The target was a DUF7673 domain-containing protein from Gammaproteobacteria, and the binder was an antibody Fv. The site comprised a short helix-and-loop segment, a helix rich in acidic residues, and the extended C-terminal tail. No binding was measured: every structure was computed, and every outcome was inferred from those models.

Target sequence: MTTQTPINDFIHQLTHHESLRVRRIQQGVPALQRLIAVAQGETHQAAHCRRFLLSLYNSFEWPFDMRRLRALDPDLQQAALAVIELDWAGHEIHTHLHGGDEIFQDFWERETPPLPETD

Starting design: VH: QVQLVQSGGGVVQPRRSLRLSCAASGFTVEDHMMHWVRQAPGKGLEWVAVIRPLNSYQYYADSVKGRFTVSRDNSKNTLYLQMNSLRAEDTSVYYCARFELLPKNDGQKSLAIDTWGQGTLVTVSS VL: QPVLTQPPSASGSPGQRVTISCSGSSSNKLSRPVNWYQQLPGTAPKLLIYSINNRPSGVPDRFSGSKSGTSASLAISGLQSEDEAVYYCAARDKNRRSRRVFGGGTKLTVL

Predicted complex (target, then binder):
Amino acid sequence: MTTQTPINDFIHQLTHHESLRVRRIQQGVPALQRLIAVAQGETHQAAHCRRFLLSLYNSFEWPFDMRRLRALDPDLQQAALAVIELDWAGHEIHTHLHGGDEIFQDFWERETPPLPETD
Amino acid sequence: QVQLVQSGGGVVQPRRSLRLSCAASGFTVEDHMMHWVRQAPGKGLEWVAVIRPLNSYQYYADSVKGRFTVSRDNSKNTLYLQMNSLRAEDTSVYYCARFELLPKNDGQKSLAIDTWGQGTLVTVSS
Amino acid sequence: QPVLTQPPSASGSPGQRVTISCSGSSSNKLSRPVNWYQQLPGTAPKLLIYSINNRPSGVPDRFSGSKSGTSASLAISGLQSEDEAVYYCAARDKNRRSRRVFGGGTKLTVL
């Protein structure tokens, strides 16, 4: 019997967390690219995808009604779940892509309401 | 320092093709949305196309859709405009232009075209 | 066809203030923040004002922008002979995603 189990348990937890993080990035980045491709479009699903992505980018400015995900096709629903897990991997969601800042700012400006007709 | 140096252009007959080039220095084109804007002689500016950081994201003005293709070669840091089925009304000075994230007075950001190439004249005549 | 309407010309004397307006059509009113570009004769356009009233580094503070209702304005105070140029407003088309629209341009003459 060993009395050193706590140290071994700690090392296994660190290895598990790093393996999980790597898997989330590997599965999540393609899912993010899939959602961004749809988000470029003019459909109702495109708008749902933009709002979902913006909520991960800045939840204070872009609160998200999770029920909007019900309106997505099943493959997009799966991509959304993978992207949520990607967001947990310790990097800002937009940093996984070349020019991600500009992509998300473009979605931000597309979803921003029209300026009022009166000041 | 940020610079866009354009090449290509010239006189071409209707229904022919031409490719314009826009070589960038001082930044990486892959990280920016890049635009083409044209100006017919004695006329105003007309937006033509945009390409986003991911190559699959391109949009075109209705007047050129299906005839023009924007692309980039990341290894040469160069933007291209392939112009097919050229018409007389395509005669213009063509500018490439860079989007940049600019800080606003309120602490938020805005996308704007901040840098333009020198322009390339394309003349379509028979 | 430009979606944004500008007066085709404007003029002022050195030292004066001039304003240039930019508006949408009745069916496509100006609803997005406007950028302004200066095009000196024989040169490429240059960014002058972005997002209504923001000035990029290197642009003098005598250039300013504003919006009132469905109209945007560029103001140039302390007018100088080198301000003689064509000025364009531009905005994102609400119905056309990444599409940009330009005004027809205003040729400013310094008297």

Residues were numbered sequentially along each chain, with binder residues marked VH or VL and unmarked residues belonging to the target. In the starting model, CDR-H2 lay against I36, A37 and Q40, while CDR-H1 and CDR-H3 met the stretch from H98 to E109. VL reached the end of the acidic helix and followed the tail to D119. Each candidate was made from, and compared with, the working design, the best obtained up to that point.

The first candidate combined VH N55→T in CDR-H2 with VH Q108→R and VH K109→L in CDR-H3, and was predicted to impair binding severely. Of the original residues, only VH K109 had a steady contact, a hydrogen bond from its backbone to Q105. The candidate could not be placed reliably on the target, which left the individual effects unresolved.

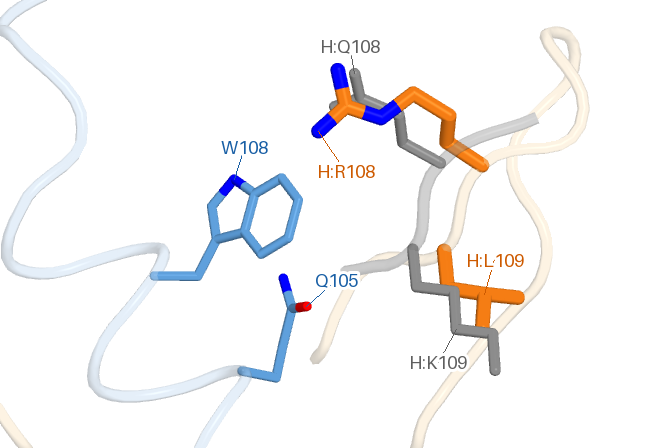
VH K109→L and VH Q108→R near Q105 and W108, with old side chains in gray, new ones in orange and target residues in blue. Only one of the repeated predictions is pictured each time, with dashes for its possible hydrogen bonds; only those that persist from model to model count as bonds in the text.

For VH E30→S, VH S110→G and VL K94→R together, the predicted effect was strongly negative. VH E30 had rested against H98, VH S110 had grazed Q105 and E109, and VL K94 had no regular partner. No dependable complex emerged. Lost packing or a more flexible CDR-H3 might have contributed.

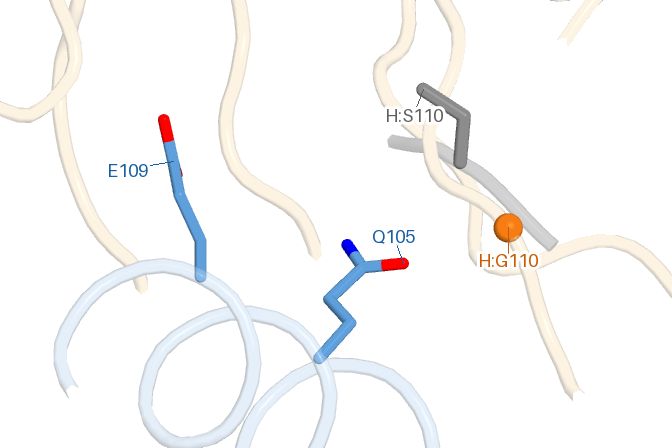
VH S110→G beside Q105 and E109.

VH F99→L in CDR-H3, with VL K94→R and VL R96→K in CDR-L3, was expected to enhance affinity. VH position 99 still only brushed E102, and VL position 94 remained without a steady contact. VL K96, unlike the arginine before it, packed against R110 and hydrogen-bonded to it through its own backbone. Elsewhere, VH S56 gained a hydrogen bond to Q40 and VL R92 packed against E109, while VH M33 lost its packing on E102. A closer fit of CDR-L3 was a plausible explanation, although no single mutation could be credited. This candidate became the working design.

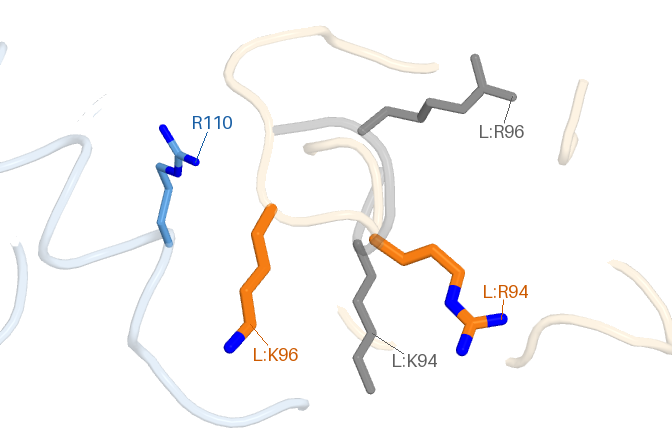
VL R96→K and VL K94→R, shown with R110.

Pairing VL R92→E with VL K96→T in CDR-L3 was predicted to impair binding greatly. VL R92 had formed salt bridges with D106 and E109, so a glutamate probably brought repulsion where there had been attraction. The packing of VL K96 on R110 was also at stake, and the model gave no trustworthy binding arrangement.

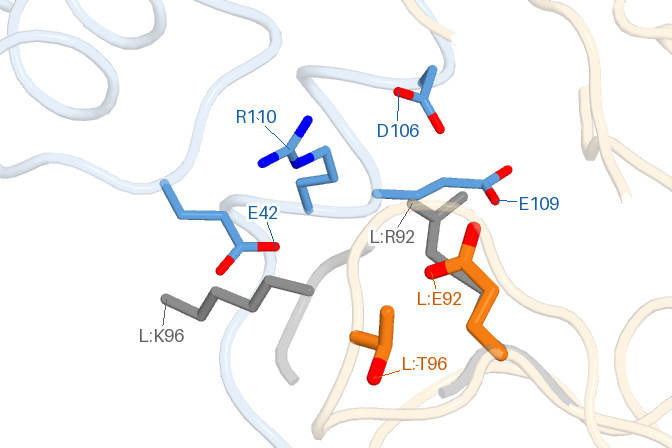
VL R92→E and VL K96→T with E42, D106, E109 and R110.

The single CDR-L2 mutation VL I52→Y was expected to reduce affinity sharply. The isoleucine had made only glancing contact with L115, and the position of the mutated Fv was uncertain. So slight a contact did not explain the result, though the larger ring may have crowded the tail or neighboring loops.

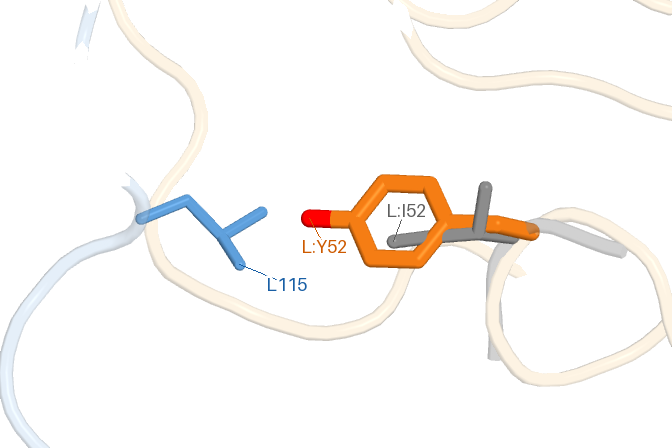
VL I52→Y next to L115.

VH M33→R in CDR-H1, VH L54→E in CDR-H2 and VL K29→A in CDR-L1 had a large negative predicted effect. VH M33 had packed on D106 and bonded through its backbone to E102, VH L54 had lain against I103, and VL K29 had no steady contact. No reliable complex was obtained. A carboxylate would suit the nonpolar I103 poorly, and arginine may have been too long at VH position 33, but neither was examined alone.

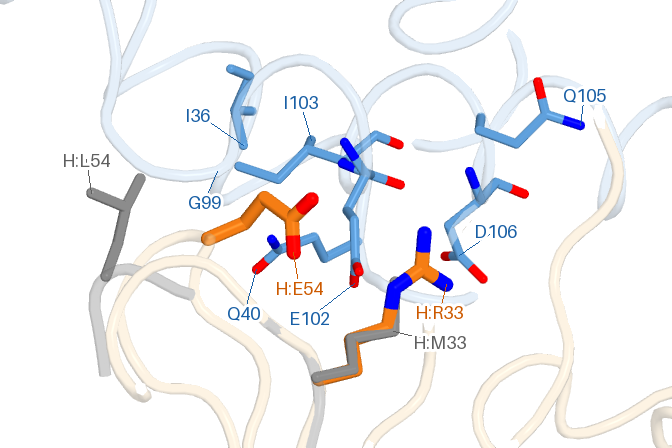
VH M33→R and VH L54→E among I36, Q40, E102, I103 and D106.

VH R52→Q, alone in CDR-H2, was predicted to improve binding. The arginine had formed a salt bridge with D106 but also sat near the like-charged R110. Glutamine gave up both interactions and kept the packing on Q40. VH L54 gained nonpolar contact with I36 and L97 and also packed on Q33, while VH S56 lost its bond to Q40. Relief of repulsion and better seating of the loop apparently outweighed the salt bridge, and the mutation was carried forward.

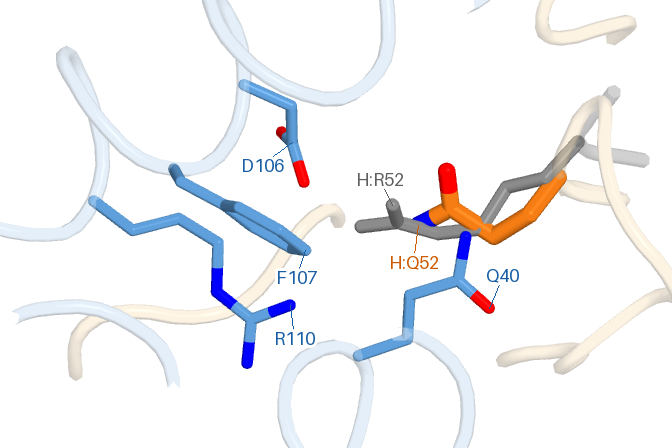
VH R52→Q with Q40, D106, F107 and R110.

On its own, the CDR-H3 mutation VH K109→L was expected to reduce affinity drastically. The lysine had bonded to Q105 through its backbone, which leucine could in principle also do, yet no credible binding mode was found. The contact therefore did not explain the loss; loop shape or positive charge near an acidic surface may have mattered. This mutation might also have accounted for the first candidate's result.

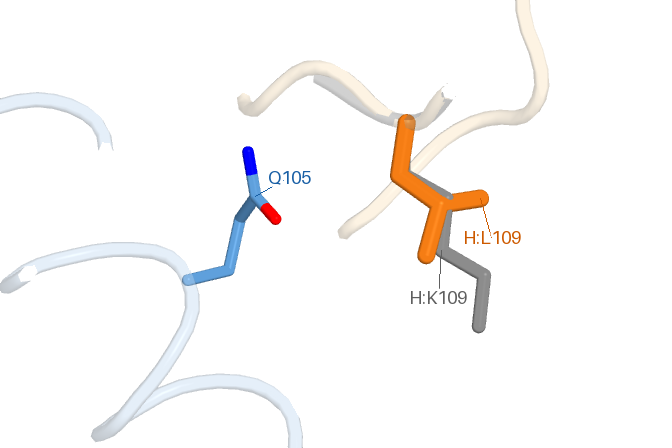
VH K109→L beside Q105.

The predicted effect of VH M33→S in CDR-H1 with VL S98→T in CDR-L3 was positive. VH S33 gave up the packing on D106 but kept the backbone bond to E102 and added a hydrogen bond from its hydroxyl. VL T98 bonded to E42 and packed against R110, which serine had scarcely reached. The VH P53 backbone and VH N55 gained hydrogen bonds to Q40, while VH E30, VH H32 and VH Q52 lost packing on H98, E102 and Q40, respectively. Small hydroxyl-bearing residues seemed well matched to these glutamates, though their contributions could not be separated. Both entered the working design.

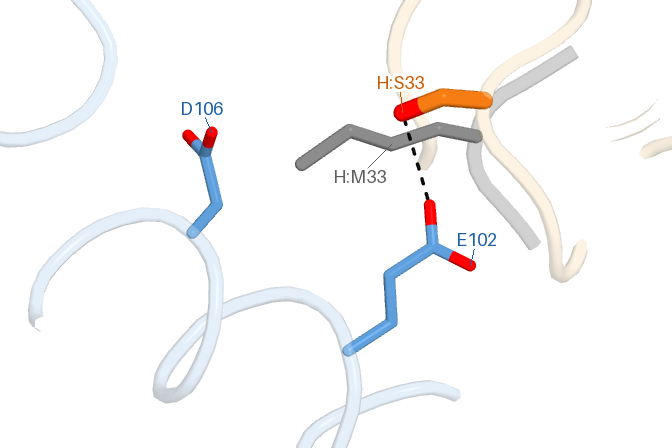
VH M33→S with E102 and D106.

VH P53→V in CDR-H2 left predicted binding essentially unchanged. Valine preserved the backbone bond to Q40 and added packing on E102 and I103, while VH N55 packed on Q40. These additions brought no evident advantage, and the proline was retained.

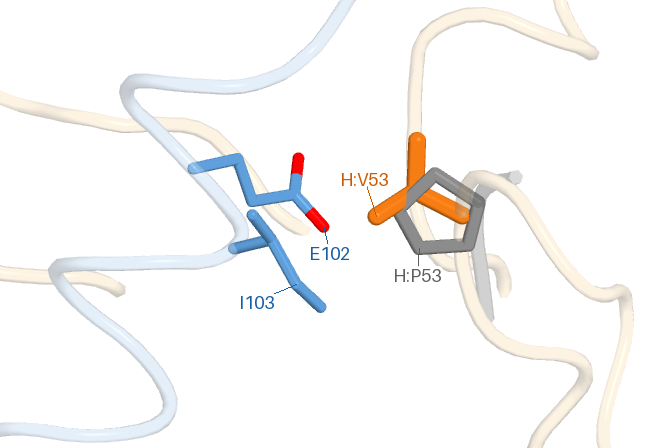
VH P53→V beside E102 and I103.

A candidate carrying VH S33→R, VH Q52→R and VH Y57→D was predicted to impair binding heavily, and its placement was unreliable. It removed the hydroxyl that had bonded to E102 and restored a positive charge near R110. It also removed the CDR-H2 tyrosine, which had covered A37, Q40 and G41 and bonded to the A37 backbone. Any of these changes could have contributed.

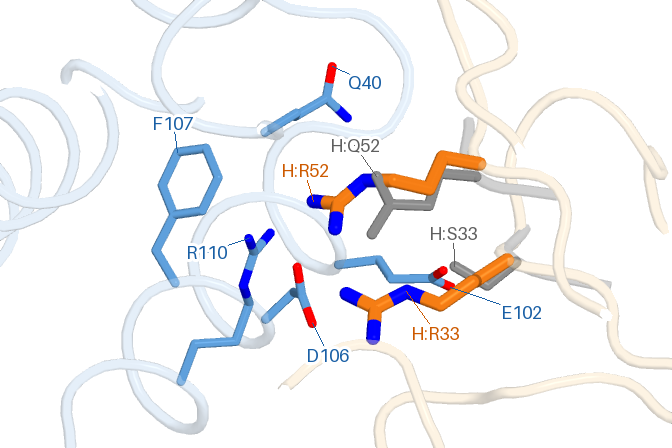
VH S33→R and VH Q52→R with Q40, E102, D106, F107 and R110.

Affinity was expected to fall steeply with VH Y57→W, VL K29→R and VL R92→H. VH W57 kept the bond to the A37 backbone and the packing on Q40 and G41, but no longer packed on A37. VL R29 still lay against E117 without the salt bridge that the lysine had by then formed. VL H92, shorter than arginine and largely uncharged, lost the bridges to D106 and E109 and only grazed the latter. The loss of charge pairing was a likely cause.

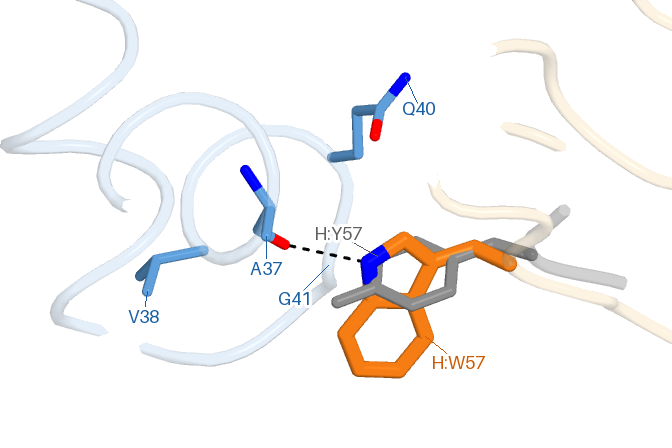
VH Y57→W against A37, V38, Q40 and G41.

VH L111→I in CDR-H3, VL I52→P and VL R92→K together had a strongly negative predicted effect, with no well-defined complex. VH L111 had stretched along E102, Q105, D106 and E109, bonding to E109 through its backbone, and a β-branched isomer might have fitted less well. Proline could have distorted CDR-L2 near L115, while lysine kept the charge of VL R92 without its broad guanidinium group. The effects could not be told apart.

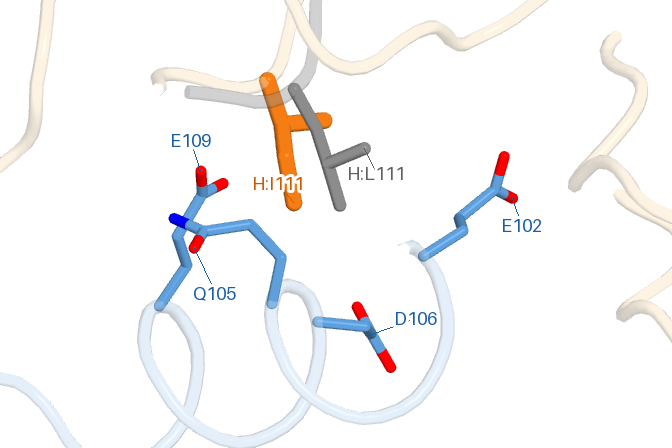
VH L111→I along E102, Q105, D106 and E109.

VL R92→E by itself was predicted to impair binding severely. The salt bridges to D106 and E109 and the packing on E109 disappeared, the glutamate found no steady partner, and VL T98 lost its packing on R110. This isolated the position and supported the inference that arginine's pairing with the acidic helix was important.

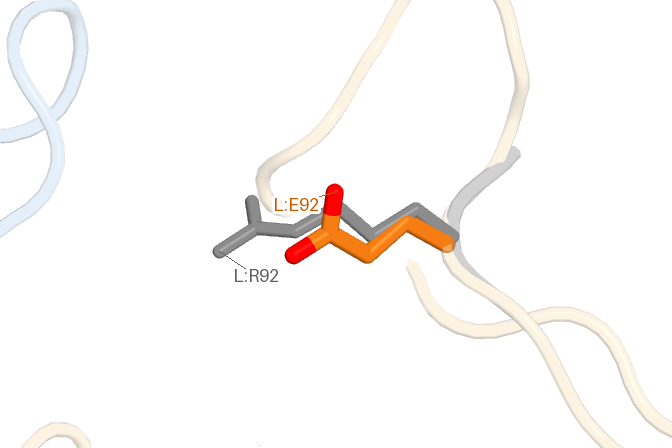
VL R92→E in close-up, with no target residues drawn.

Combining VH K109→L with VL R32→P in CDR-L1 was expected to reduce affinity greatly. The side chain of VL R32 had hydrogen-bonded to the backbone of E109 and T112, which proline could not do, and VH K109 had bonded to Q105. The Fv had no reliable placement. Because VH K109→L alone had produced a similar result, the cost of the proline remained unknown.

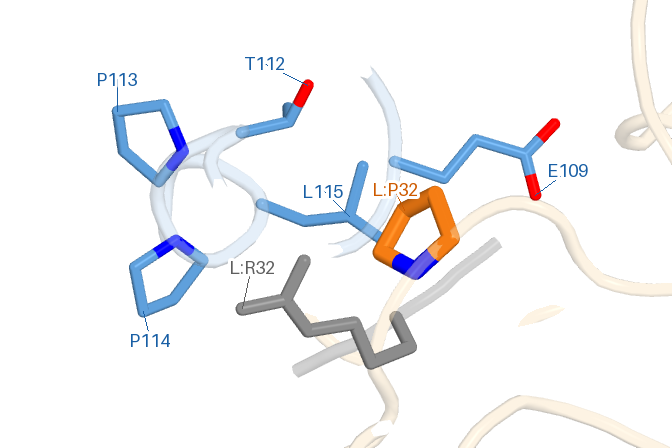
VL R32→P near E109, T112, P113, P114 and L115.

The best design overall was the one produced by the ninth candidate. It carried VH M33→S, VH R52→Q, VH F99→L, VL K94→R, VL R96→K and VL S98→T. Its interface was modelled with confidence, and its predicted binding was far better than that of the starting design.

Final design: VH: QVQLVQSGGGVVQPRRSLRLSCAASGFTVEDHSMHWVRQAPGKGLEWVAVIQPLNSYQYYADSVKGRFTVSRDNSKNTLYLQMNSLRAEDTSVYYCARLELLPKNDGQKSLAIDTWGQGTLVTVSS VL: QPVLTQPPSASGSPGQRVTISCSGSSSNKLSRPVNWYQQLPGTAPKLLIYSINNRPSGVPDRFSGSKSGTSASLAISGLQSEDEAVYYCAARDRNKRTRRVFGGGTKLTVL

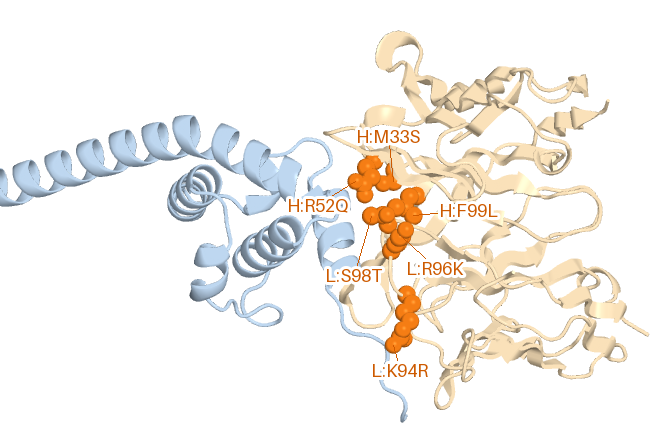
The whole final complex, with the target in pale blue, the binder in pale orange and side chains that differ from the start as orange spheres.

Taken together, the predictions favored positive charge placed selectively along the acidic helix: arginine at VL 92 to pair with D106 and E109, but neutral glutamine at VH 52 near R110. Lysine was preferred to leucine at VH 109. Small hydroxyl side chains at VH 33 and VL 98, introduced together, suited E102 and E42. The modelled interface also rested on VH L111 along the helix, VH L54 against I36 and I103, and the VH Y57 ring over A37 to G41, although none was mutated alone. Along the tail, VL R32 and VL S31 bonded to the target backbone, VL L30 and VL P33 packed on L115, and VL K29 and VL K67 paired with E117 and D119. The clearest changes to avoid were glutamate at VL 92, leucine at VH 109 and tyrosine at VL 52, each of which alone caused a large predicted loss of binding.